# Recognition of a rubrerythrin domain by a helical minibinder

A binder for this site on the rubrerythrin diiron-binding domain-containing protein from Desulfobacterales faced a mixed chemical problem. It had to cover a helical surface rich in phenylalanine and leucine while accommodating the lysines and acidic residues alongside, whose charges are costly to take out of water without a partner. All structures and outcomes described here were computed, and none was confirmed by experiment.

Target sequence: MNIFEIAKQIEKNGEKFYRELATKTTDTGLKSVFTSLAEDETKHYIAFVNMEQNNDYELMDTNILKDAKAVFQNMKEQAELLSDETPQEEVYLVALENEHKSIKTYSELLKKIGLDNQKEVIKKIIEEEKKHVFLIENIIEFIKKPMFWIENAEFNHLDQY

Starting minibinder, 65 residues: MSEAEEKREEIRRLEAELAALERLLDREEREGGSDETQFALAFMIYVTIRQIAKVRRELAALEAQ

In silico complex, binder last:
């Protein structure tokens, strides 16, 4: 299987994973976030299809962190009505492992690509996957130690001193 | 301290943390903080509100006994 076929398969599997997660999630905020993650994977799949065909391609900019921020801000007023159900930590660890695999694979692919347009698109995809990692890592941190998260709010400000 | 009193104290502590987080996010938004920082603060605010709601439900259940 060539490297573009591998990339397309990774993105297709990632899209299916996140859409299935959205279907199983009752929290409307998390459902919205998983749907947006799936849409990013679909966008990446299409990009790899076009690059494999040697078409010049301009990747539509998305920002999962801004979208997720807006989702969680809009849900503040409804938080009292929310269920305590969230997907288990193992699900998010699988998601994180898949995102790291994507970044590794696409970083290796970047070394083999000679066309400047394709390099630019792949770099953008890698940066978007890193934002996926950051999002999932924050969810995992909360699931692992919810009282630690709350008690250390200023630490979670990311130590910008 | 009774279980009910412990939950009231936890709510007060969480409300203080929520207020601190909201001030931090407001500052980061004004100062053009990174997308990462702004998301993380918004997420922490959301989960803190959920925890307050959870503890309030537990307290109401205790007081209904």

The starting design bound mainly through its second helix, which set Phe39, Phe43 and Tyr46 around the target's Phe72. From the first helix, Glu22 and Glu29 formed salt bridges with the target's Lys76 and Lys69, respectively. Each variant carried substitutions in the binder and was compared with the current lead from which it was made, initially the starting design.

1. Arg13→Gly/Glu17→Arg left predicted affinity about the same. Both first-helix residues had only grazed the target's Ile150 and Glu151. Gly13 made no lasting contact, whereas Arg17 lay against both target residues and hydrogen-bonded to the Ile150 backbone. The added contacts brought the pair no net advantage, and the starting design remained the lead.

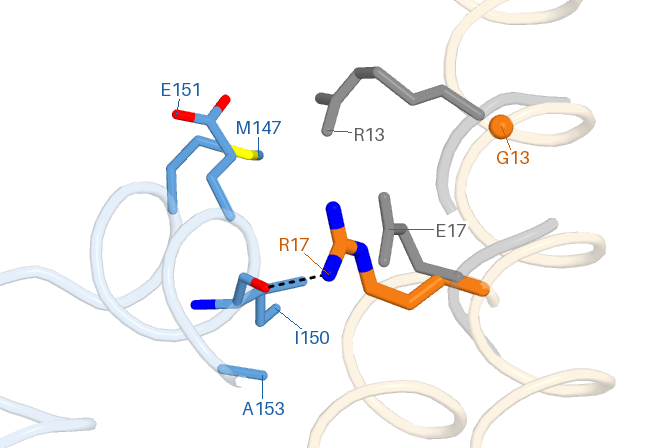
Arg13→Gly/Glu17→Arg near the target's Ile150 and Glu151, with old side chains in gray, new ones in orange and target residues in blue. Only one of the repeated predictions is pictured each time, with dashes for its possible hydrogen bonds; the text follows the consensus of the predictions, so the two can differ.

2. With Arg50→Lys, computed binding went up. The arginine, on the second helix, had rested against the target's Leu82 and hydrogen-bonded to the backbone of Ser83. Lysine kept that bond, formed a salt bridge with the target's Asp27 and settled against Ala79. Its smaller charged head may have fitted this junction of helix and loops better than a broad guanidinium group. The variant became the current lead.

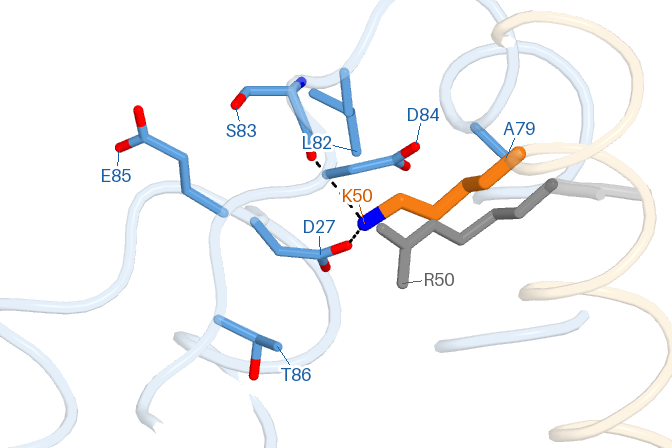
Arg50→Lys among the target's Asp27, Ala79, Leu82 and Ser83.

3. Glu17→Leu/Met44→Arg made no appreciable difference to computed binding and was not kept. Leu17 touched the target's Ile150, as glutamate had. On the second helix, Met44 had reached the target's Phe142, Trp149 and Ile150, of which arginine retained only Trp149. New first-helix contacts, from Glu10 to the target's Met147 and from Leu14 to its Ile150, may have offset the loss.

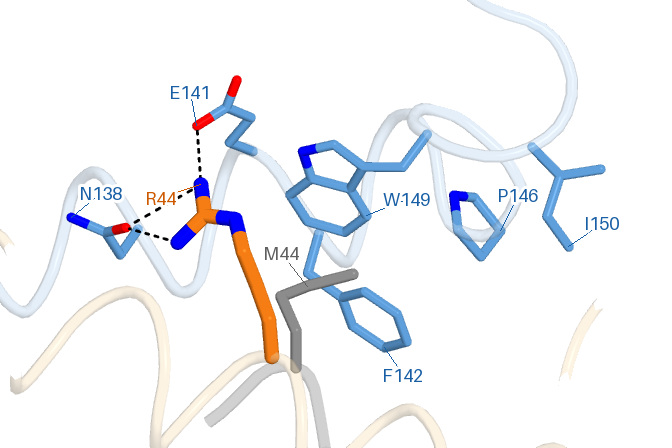
Met44→Arg beside the target's Phe142, Trp149 and Ile150.

4. Glu29→Asp/Phe43→Val was expected to reduce affinity. Both substitutions shortened a side chain. Glu29 had paired with the target's Lys69 and hydrogen-bonded to Gln73, but aspartate scarcely reached the lysine. Val43 stayed against the target's Phe72 and Phe142 while losing Asn138 and Ile139. Either loss could have mattered, and this variant did not separate them.

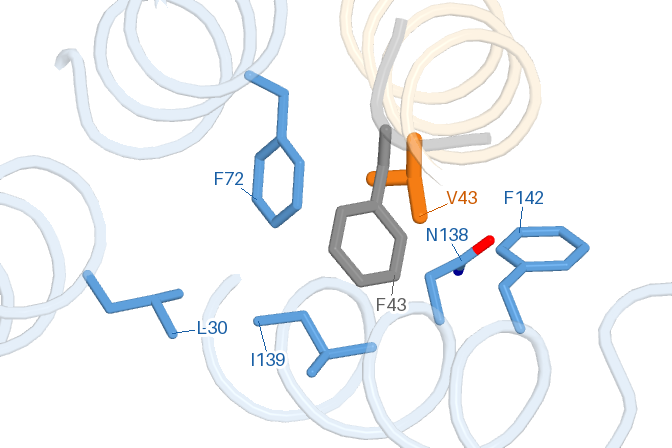
Phe43→Val facing the target's Phe72, Asn138, Ile139 and Phe142.

5. After Gln38→Glu, predicted affinity was essentially unchanged, and the lead stood. This second-helix residue still lay along the target's Lys69, with a salt bridge in place of its hydrogen bond. A charged group is harder to desolvate than an amide, and that lysine already had the binder's Glu29 as a partner, which may explain why the ion pair added little.

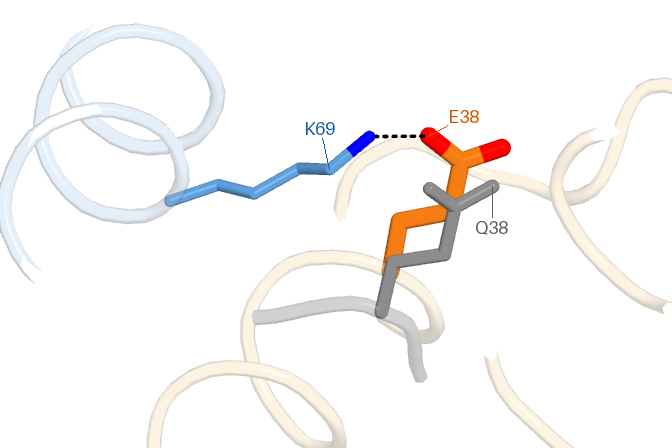
Gln38→Glu next to the target's Lys69.

6. Tyr46→Pro sent computed binding sharply down. Tyrosine had hydrogen-bonded to the target's Asp27 and covered Phe72, Met75 and Ala79, whereas proline reached only Phe72 and Met75. The binder shifted on the target, and its Lys50 lost both Asp27 and Ala79. Proline lacks the backbone NH that a helix needs, so distortion of the second helix probably compounded the loss of the phenol group.

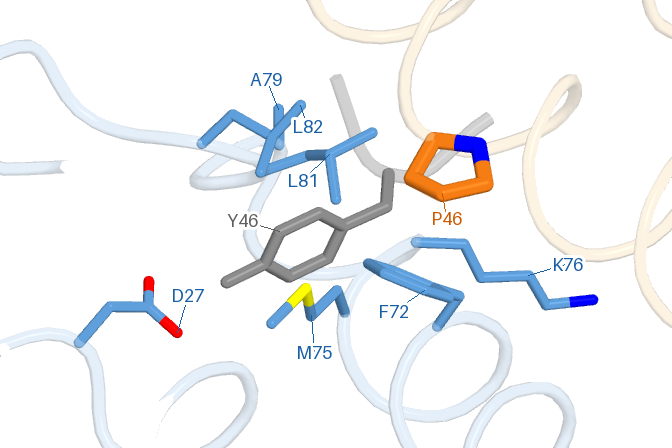
Tyr46→Pro with the target's Asp27, Phe72, Met75 and Ala79.

7. For Glu31→Gln/Lys50→Arg, predicted affinity was lower. Position 31, on the first helix, had no persistent contact in either form. The restored arginine kept the salt bridge to the target's Asp27 and bonded to the backbones of Ser83 and Asp84, but both it and the binder's Tyr46 lost touch with Ala79. Read with variant 2, this suggested that lysine's advantage lay in fit more than in charge.

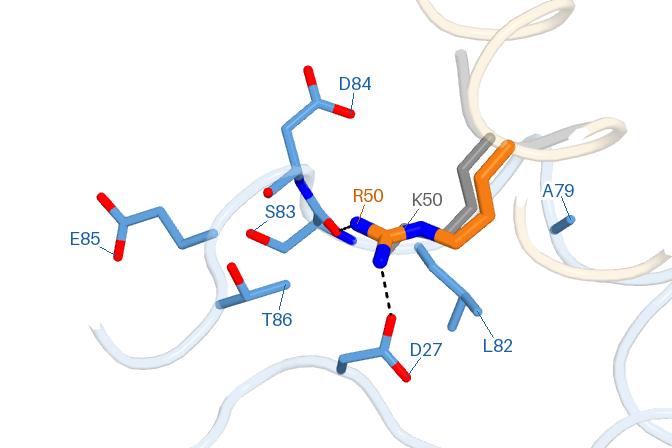
Lys50→Arg among the target's Asp27, Ala79, Ser83 and Asp84.

8. Phe39→Met lowered computed binding. The ring had sat among the target's Leu65, Ala68, Phe72, Phe134, Leu135 and Asn138. Methionine reached all of these and Lys69 too, so its list of neighbours did not explain the decline. A flexible chain plausibly filled this aromatic pocket less well than a rigid, flat ring. Farther along the helix, the binder's Tyr46 also lost its packing against the target's Asp27 and Ala79.

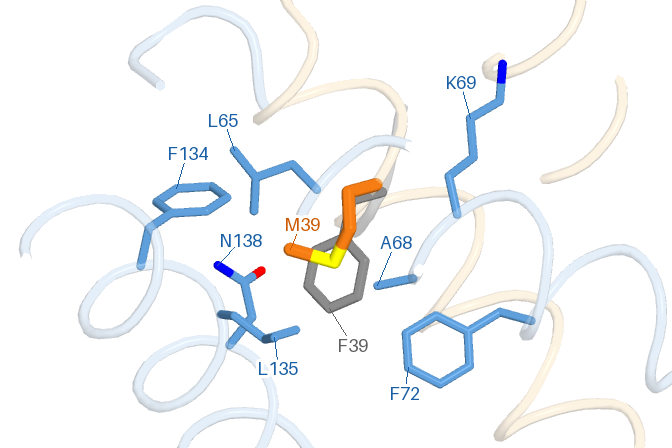
Phe39→Met surrounded by the target's Leu65, Phe72, Phe134 and Leu135.

9. Glu17→Leu on its own was expected to reduce affinity. Either side chain touched the target's Ile150, so the local contacts offered no explanation. Elsewhere, the binder's Leu14 gained Ile150, while its Asp35 lost a hydrogen bond to the target's Asn63 and its Ile45 parted from Lys76. The same substitution had been tolerated alongside Met44→Arg in variant 3, a reminder that a neutral pair need not consist of neutral parts.

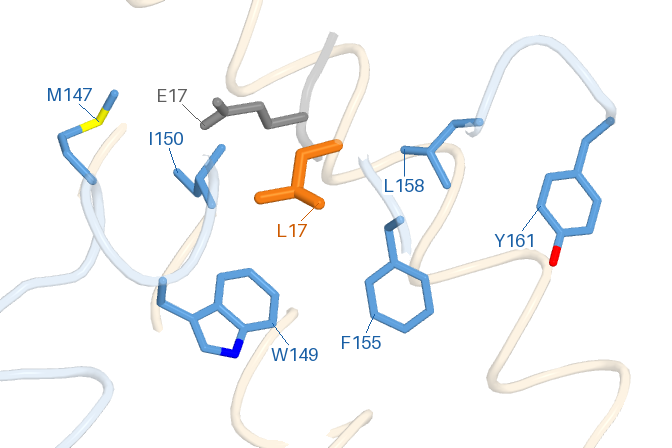
Glu17→Leu near the target's Met147, Trp149 and Ile150.

10. Leu21→Ile/Asp35→Glu held computed binding about level and was not carried forward. On the first helix, position 21 exchanged the target's Ile150 for Ala153. On the second, the longer Glu35 preserved the hydrogen bond to the target's Asn63 and added salt bridges to Lys66 and Lys131. Such pairs between flexible side chains may have repaid little more than the cost of ordering and desolvating them.

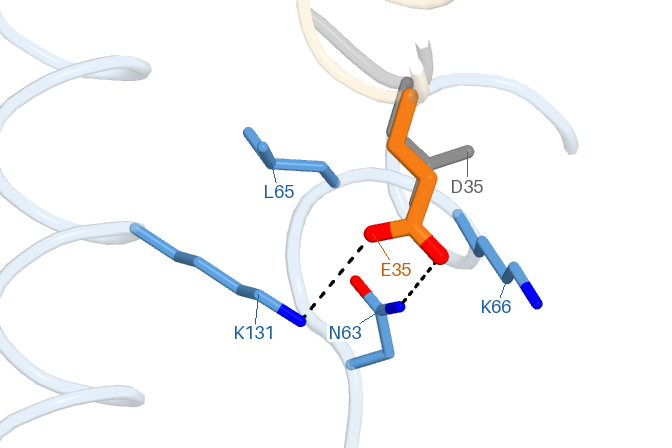
Asp35→Glu with the target's Asn63, Lys66 and Lys131.

11. When Phe43→Val was made alone, predicted affinity was lower. As in variant 4, valine touched the target's Phe72 and Phe142 but fell short of Asn138 and Ile139, and the binder's Tyr46 and Lys50 lost Ala79. This substitution was therefore unfavorable without any change at position 29. A small, β-branched side chain probably underfilled the site and suited the helix less well.

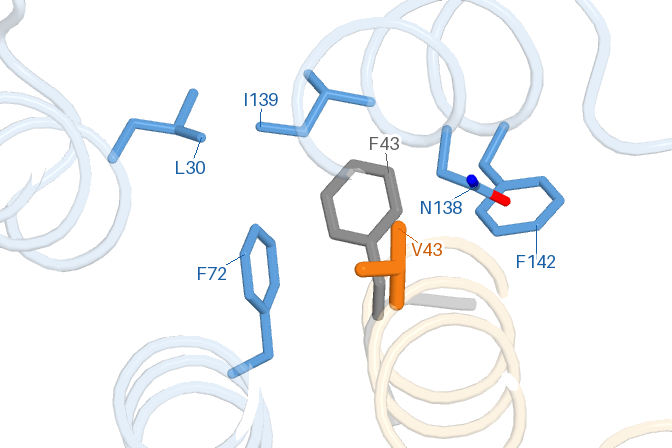
Phe43→Val amid the target's Leu30, Phe72, Asn138, Ile139 and Phe142.

12. Phe39→His/Leu41→Arg was expected to reduce affinity greatly. His39 remained among the target's Leu65, Phe72, Phe134 and Leu135 but lost Ala68 and Asn138. Position 41, also on the second helix, had no stable contact before or after. Burying a smaller, polar ring in a largely nonpolar pocket seemed the likelier cause, although a contribution from the arginine could not be excluded.

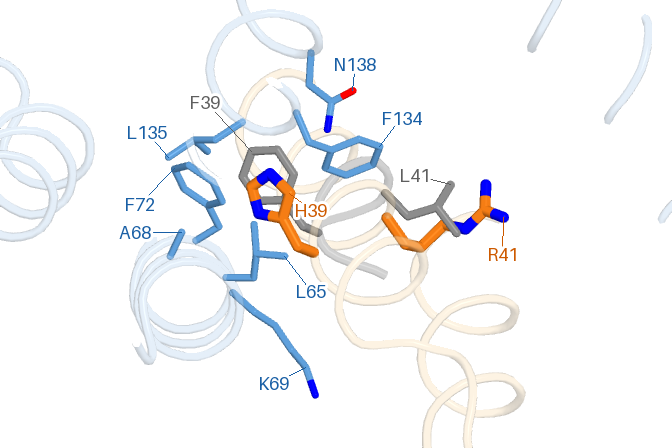
Phe39→His/Leu41→Arg with the target's Leu65, Ala68, Phe72, Phe134 and Asn138.

13. With Glu17→Lys/Glu29→Met, computed binding went down. Lys17 left the target's Ile150 to form a salt bridge with Glu151. Met29 only brushed the target's Lys69 and Gln73, where glutamate had supplied a salt bridge and a hydrogen bond. The new ion pair may have been worth less than the polar contacts given up, but neither substitution was tested alone.

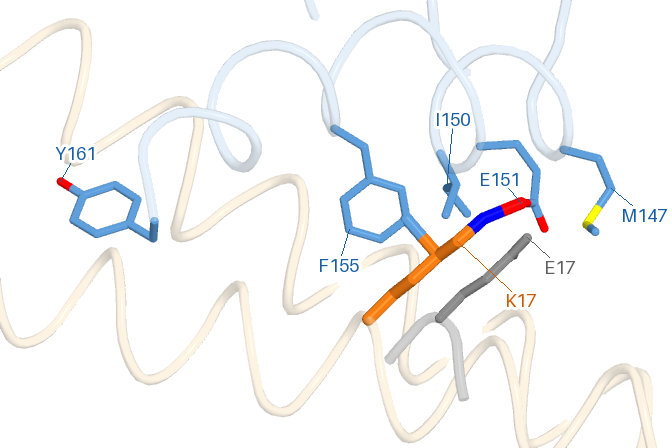
Glu17→Lys beside the target's Ile150 and Glu151.

14. Glu28→Asn/Phe39→Val gave a lower predicted affinity. Position 28, on the first helix, did not consistently engage the target in either form. Val39 kept much of the ring's neighbourhood and gained the target's Lys69, but it no longer reached Leu135 or Asn138, and the binder changed its seating. This was consistent with a need for a large nonpolar ring at position 39, though the valine's effect was not isolated.

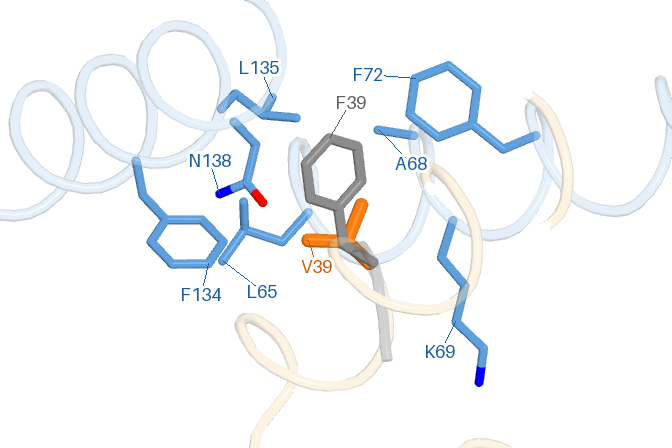
Phe39→Val among the target's Leu65, Phe72, Phe134, Leu135 and Asn138.

15. Leu24→Arg/Met44→Arg had little effect on computed binding, and the lead was retained. Leu24, on the first helix, had skimmed the target's Glu154, whereas arginine hydrogen-bonded to the Leu158 backbone and leaned on Tyr161. Arg44 kept the target's Trp149 and traded Phe142 and Ile150 for Phe155. The target's C-terminal stretch appeared to accept these alternative contacts without rewarding them.

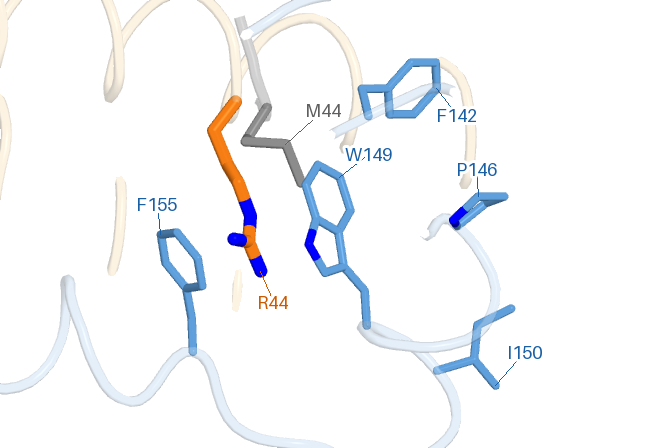
Met44→Arg near the target's Phe142, Trp149, Ile150 and Phe155.

16. Glu36→Tyr/Ala53→Gly was expected to enhance affinity. Early in the second helix, Tyr36 kept glutamate's contacts with the target's Leu65 and Phe134 and extended to Lys131 and Tyr161. Gly53 largely gave up alanine's contact with the target's Glu80, which gained a salt bridge from the binder's Arg56. The binder's Tyr46 and Arg57 also formed hydrogen bonds to the target backbone at Gly29 and Leu82, respectively. Wider aromatic coverage, a closer approach permitted by glycine, or both could have been responsible. The pair joined Lys50 in the current lead.

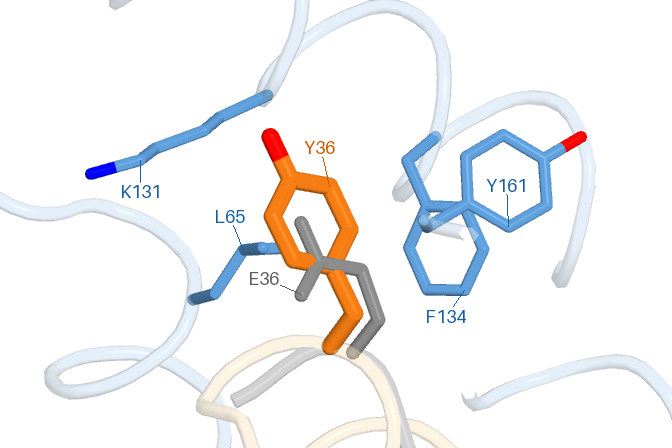
Glu36→Tyr with the target's Leu65, Lys131, Phe134 and Tyr161.

17. Ile49→Leu brought computed binding down relative to the new lead. Both isomers lay against the target's Lys76, Ala79 and Glu80 from the second helix, so the contacts did not account for the difference. The position of isoleucine's branch may simply have matched this surface more closely.

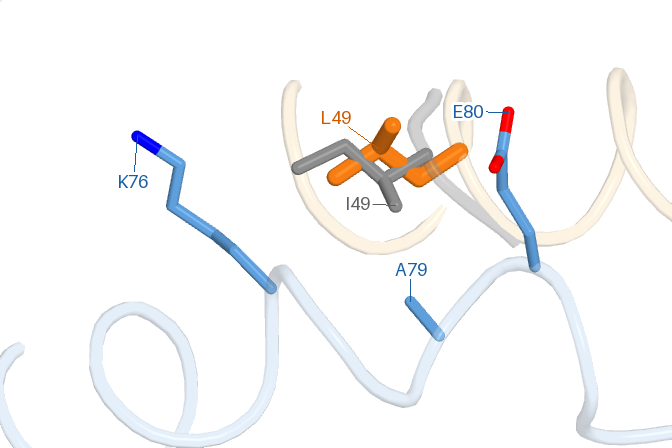
Ile49→Leu opposite the target's Lys76, Ala79 and Glu80.

18. For Phe39→Met/Ile49→Leu, predicted affinity was far lower. Met39 lost the target's Phe72 and Leu49 lost its Glu80, contacts that each had kept when introduced singly. The binder's Asp35 and Ile45 also gave up their holds on the target's Asn63 and Lys76. Each substitution had been unfavorable alone, and together they seemed to loosen the fit along much of the second helix.

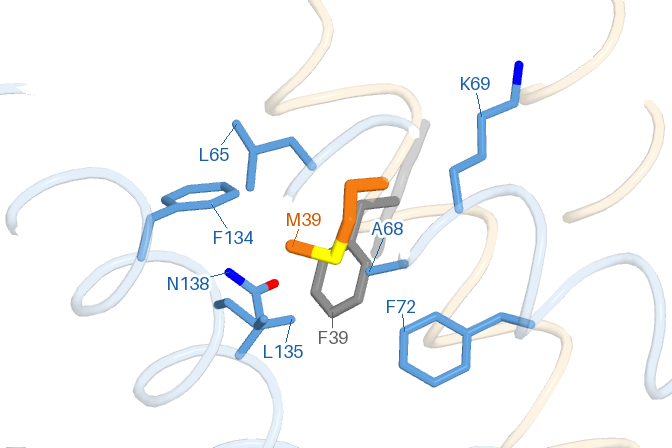
Phe39→Met amid the target's Leu65, Ala68, Phe72, Phe134 and Leu135.

19. Leu25→Lys was expected to reduce affinity. This first-helix leucine had made only glancing contact with the target's Lys69 and Gln73, and lysine just grazed Gln73. The binder's Glu29 no longer lay closely against Lys69, and its Phe43 lost the target's Asn138. A positive charge placed near the target's lysines may have been repelled, although such faint direct contacts left the cause uncertain.

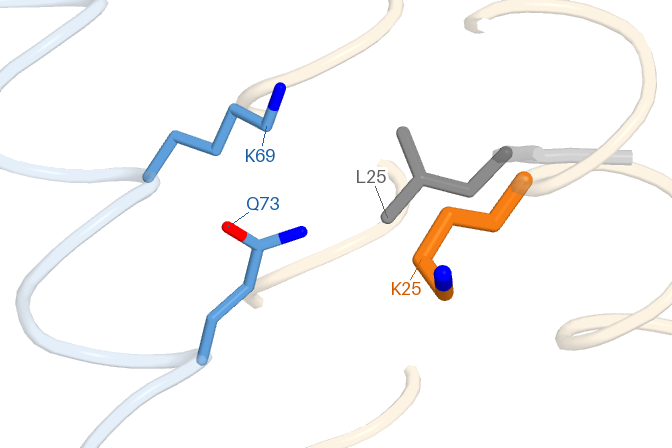
Leu25→Lys near the target's Lys69 and Gln73.

The best design overall was variant 16, which carried Glu36→Tyr/Arg50→Lys/Ala53→Gly relative to the start. Its predicted affinity was far higher than that of the starting design, and its interface was modelled with confidence.

Final sequence: MSEAEEKREEIRRLEAELAALERLLDREEREGGSDYTQFALAFMIYVTIKQIGKVRRELAALEAQ

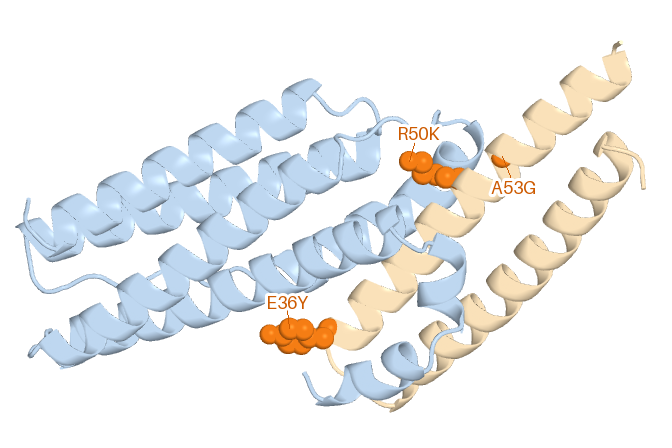
The whole final complex, with the target in pale blue, the binder in pale orange and the side chains that differ from the start as orange spheres.

The predictions favored a binder whose second helix presented large, well-fitted side chains to the target's nonpolar surface. Phe39 belonged in the pocket lined by the target's Leu65, Phe72, Phe134 and Leu135, and Phe43 between its Phe72, Ile139 and Phe142. The binder's Tyr46 combined aromatic packing with a hydrogen bond to the target's Asp27. Near the target's Ala79, isoleucine was preferred to leucine at binder position 49, and lysine to arginine at 50. Tyr36 and Gly53 were favored as a pair. Glutamate at 29, long enough to reach the target's Lys69 and Gln73, also seemed worth keeping, though the evidence came only from double substitutions.

The predictions disfavored smaller, more flexible or more polar replacements for the binder's central rings, proline within the binding helix, lysine at position 25 and leucine alone at 17. Variants that added salt bridges or hydrogen bonds through positions 17, 24, 35 or 38 brought no computed gain. What this target favored most consistently was a close fit of aromatic and branched side chains, bordered by charged partners of the appropriate size.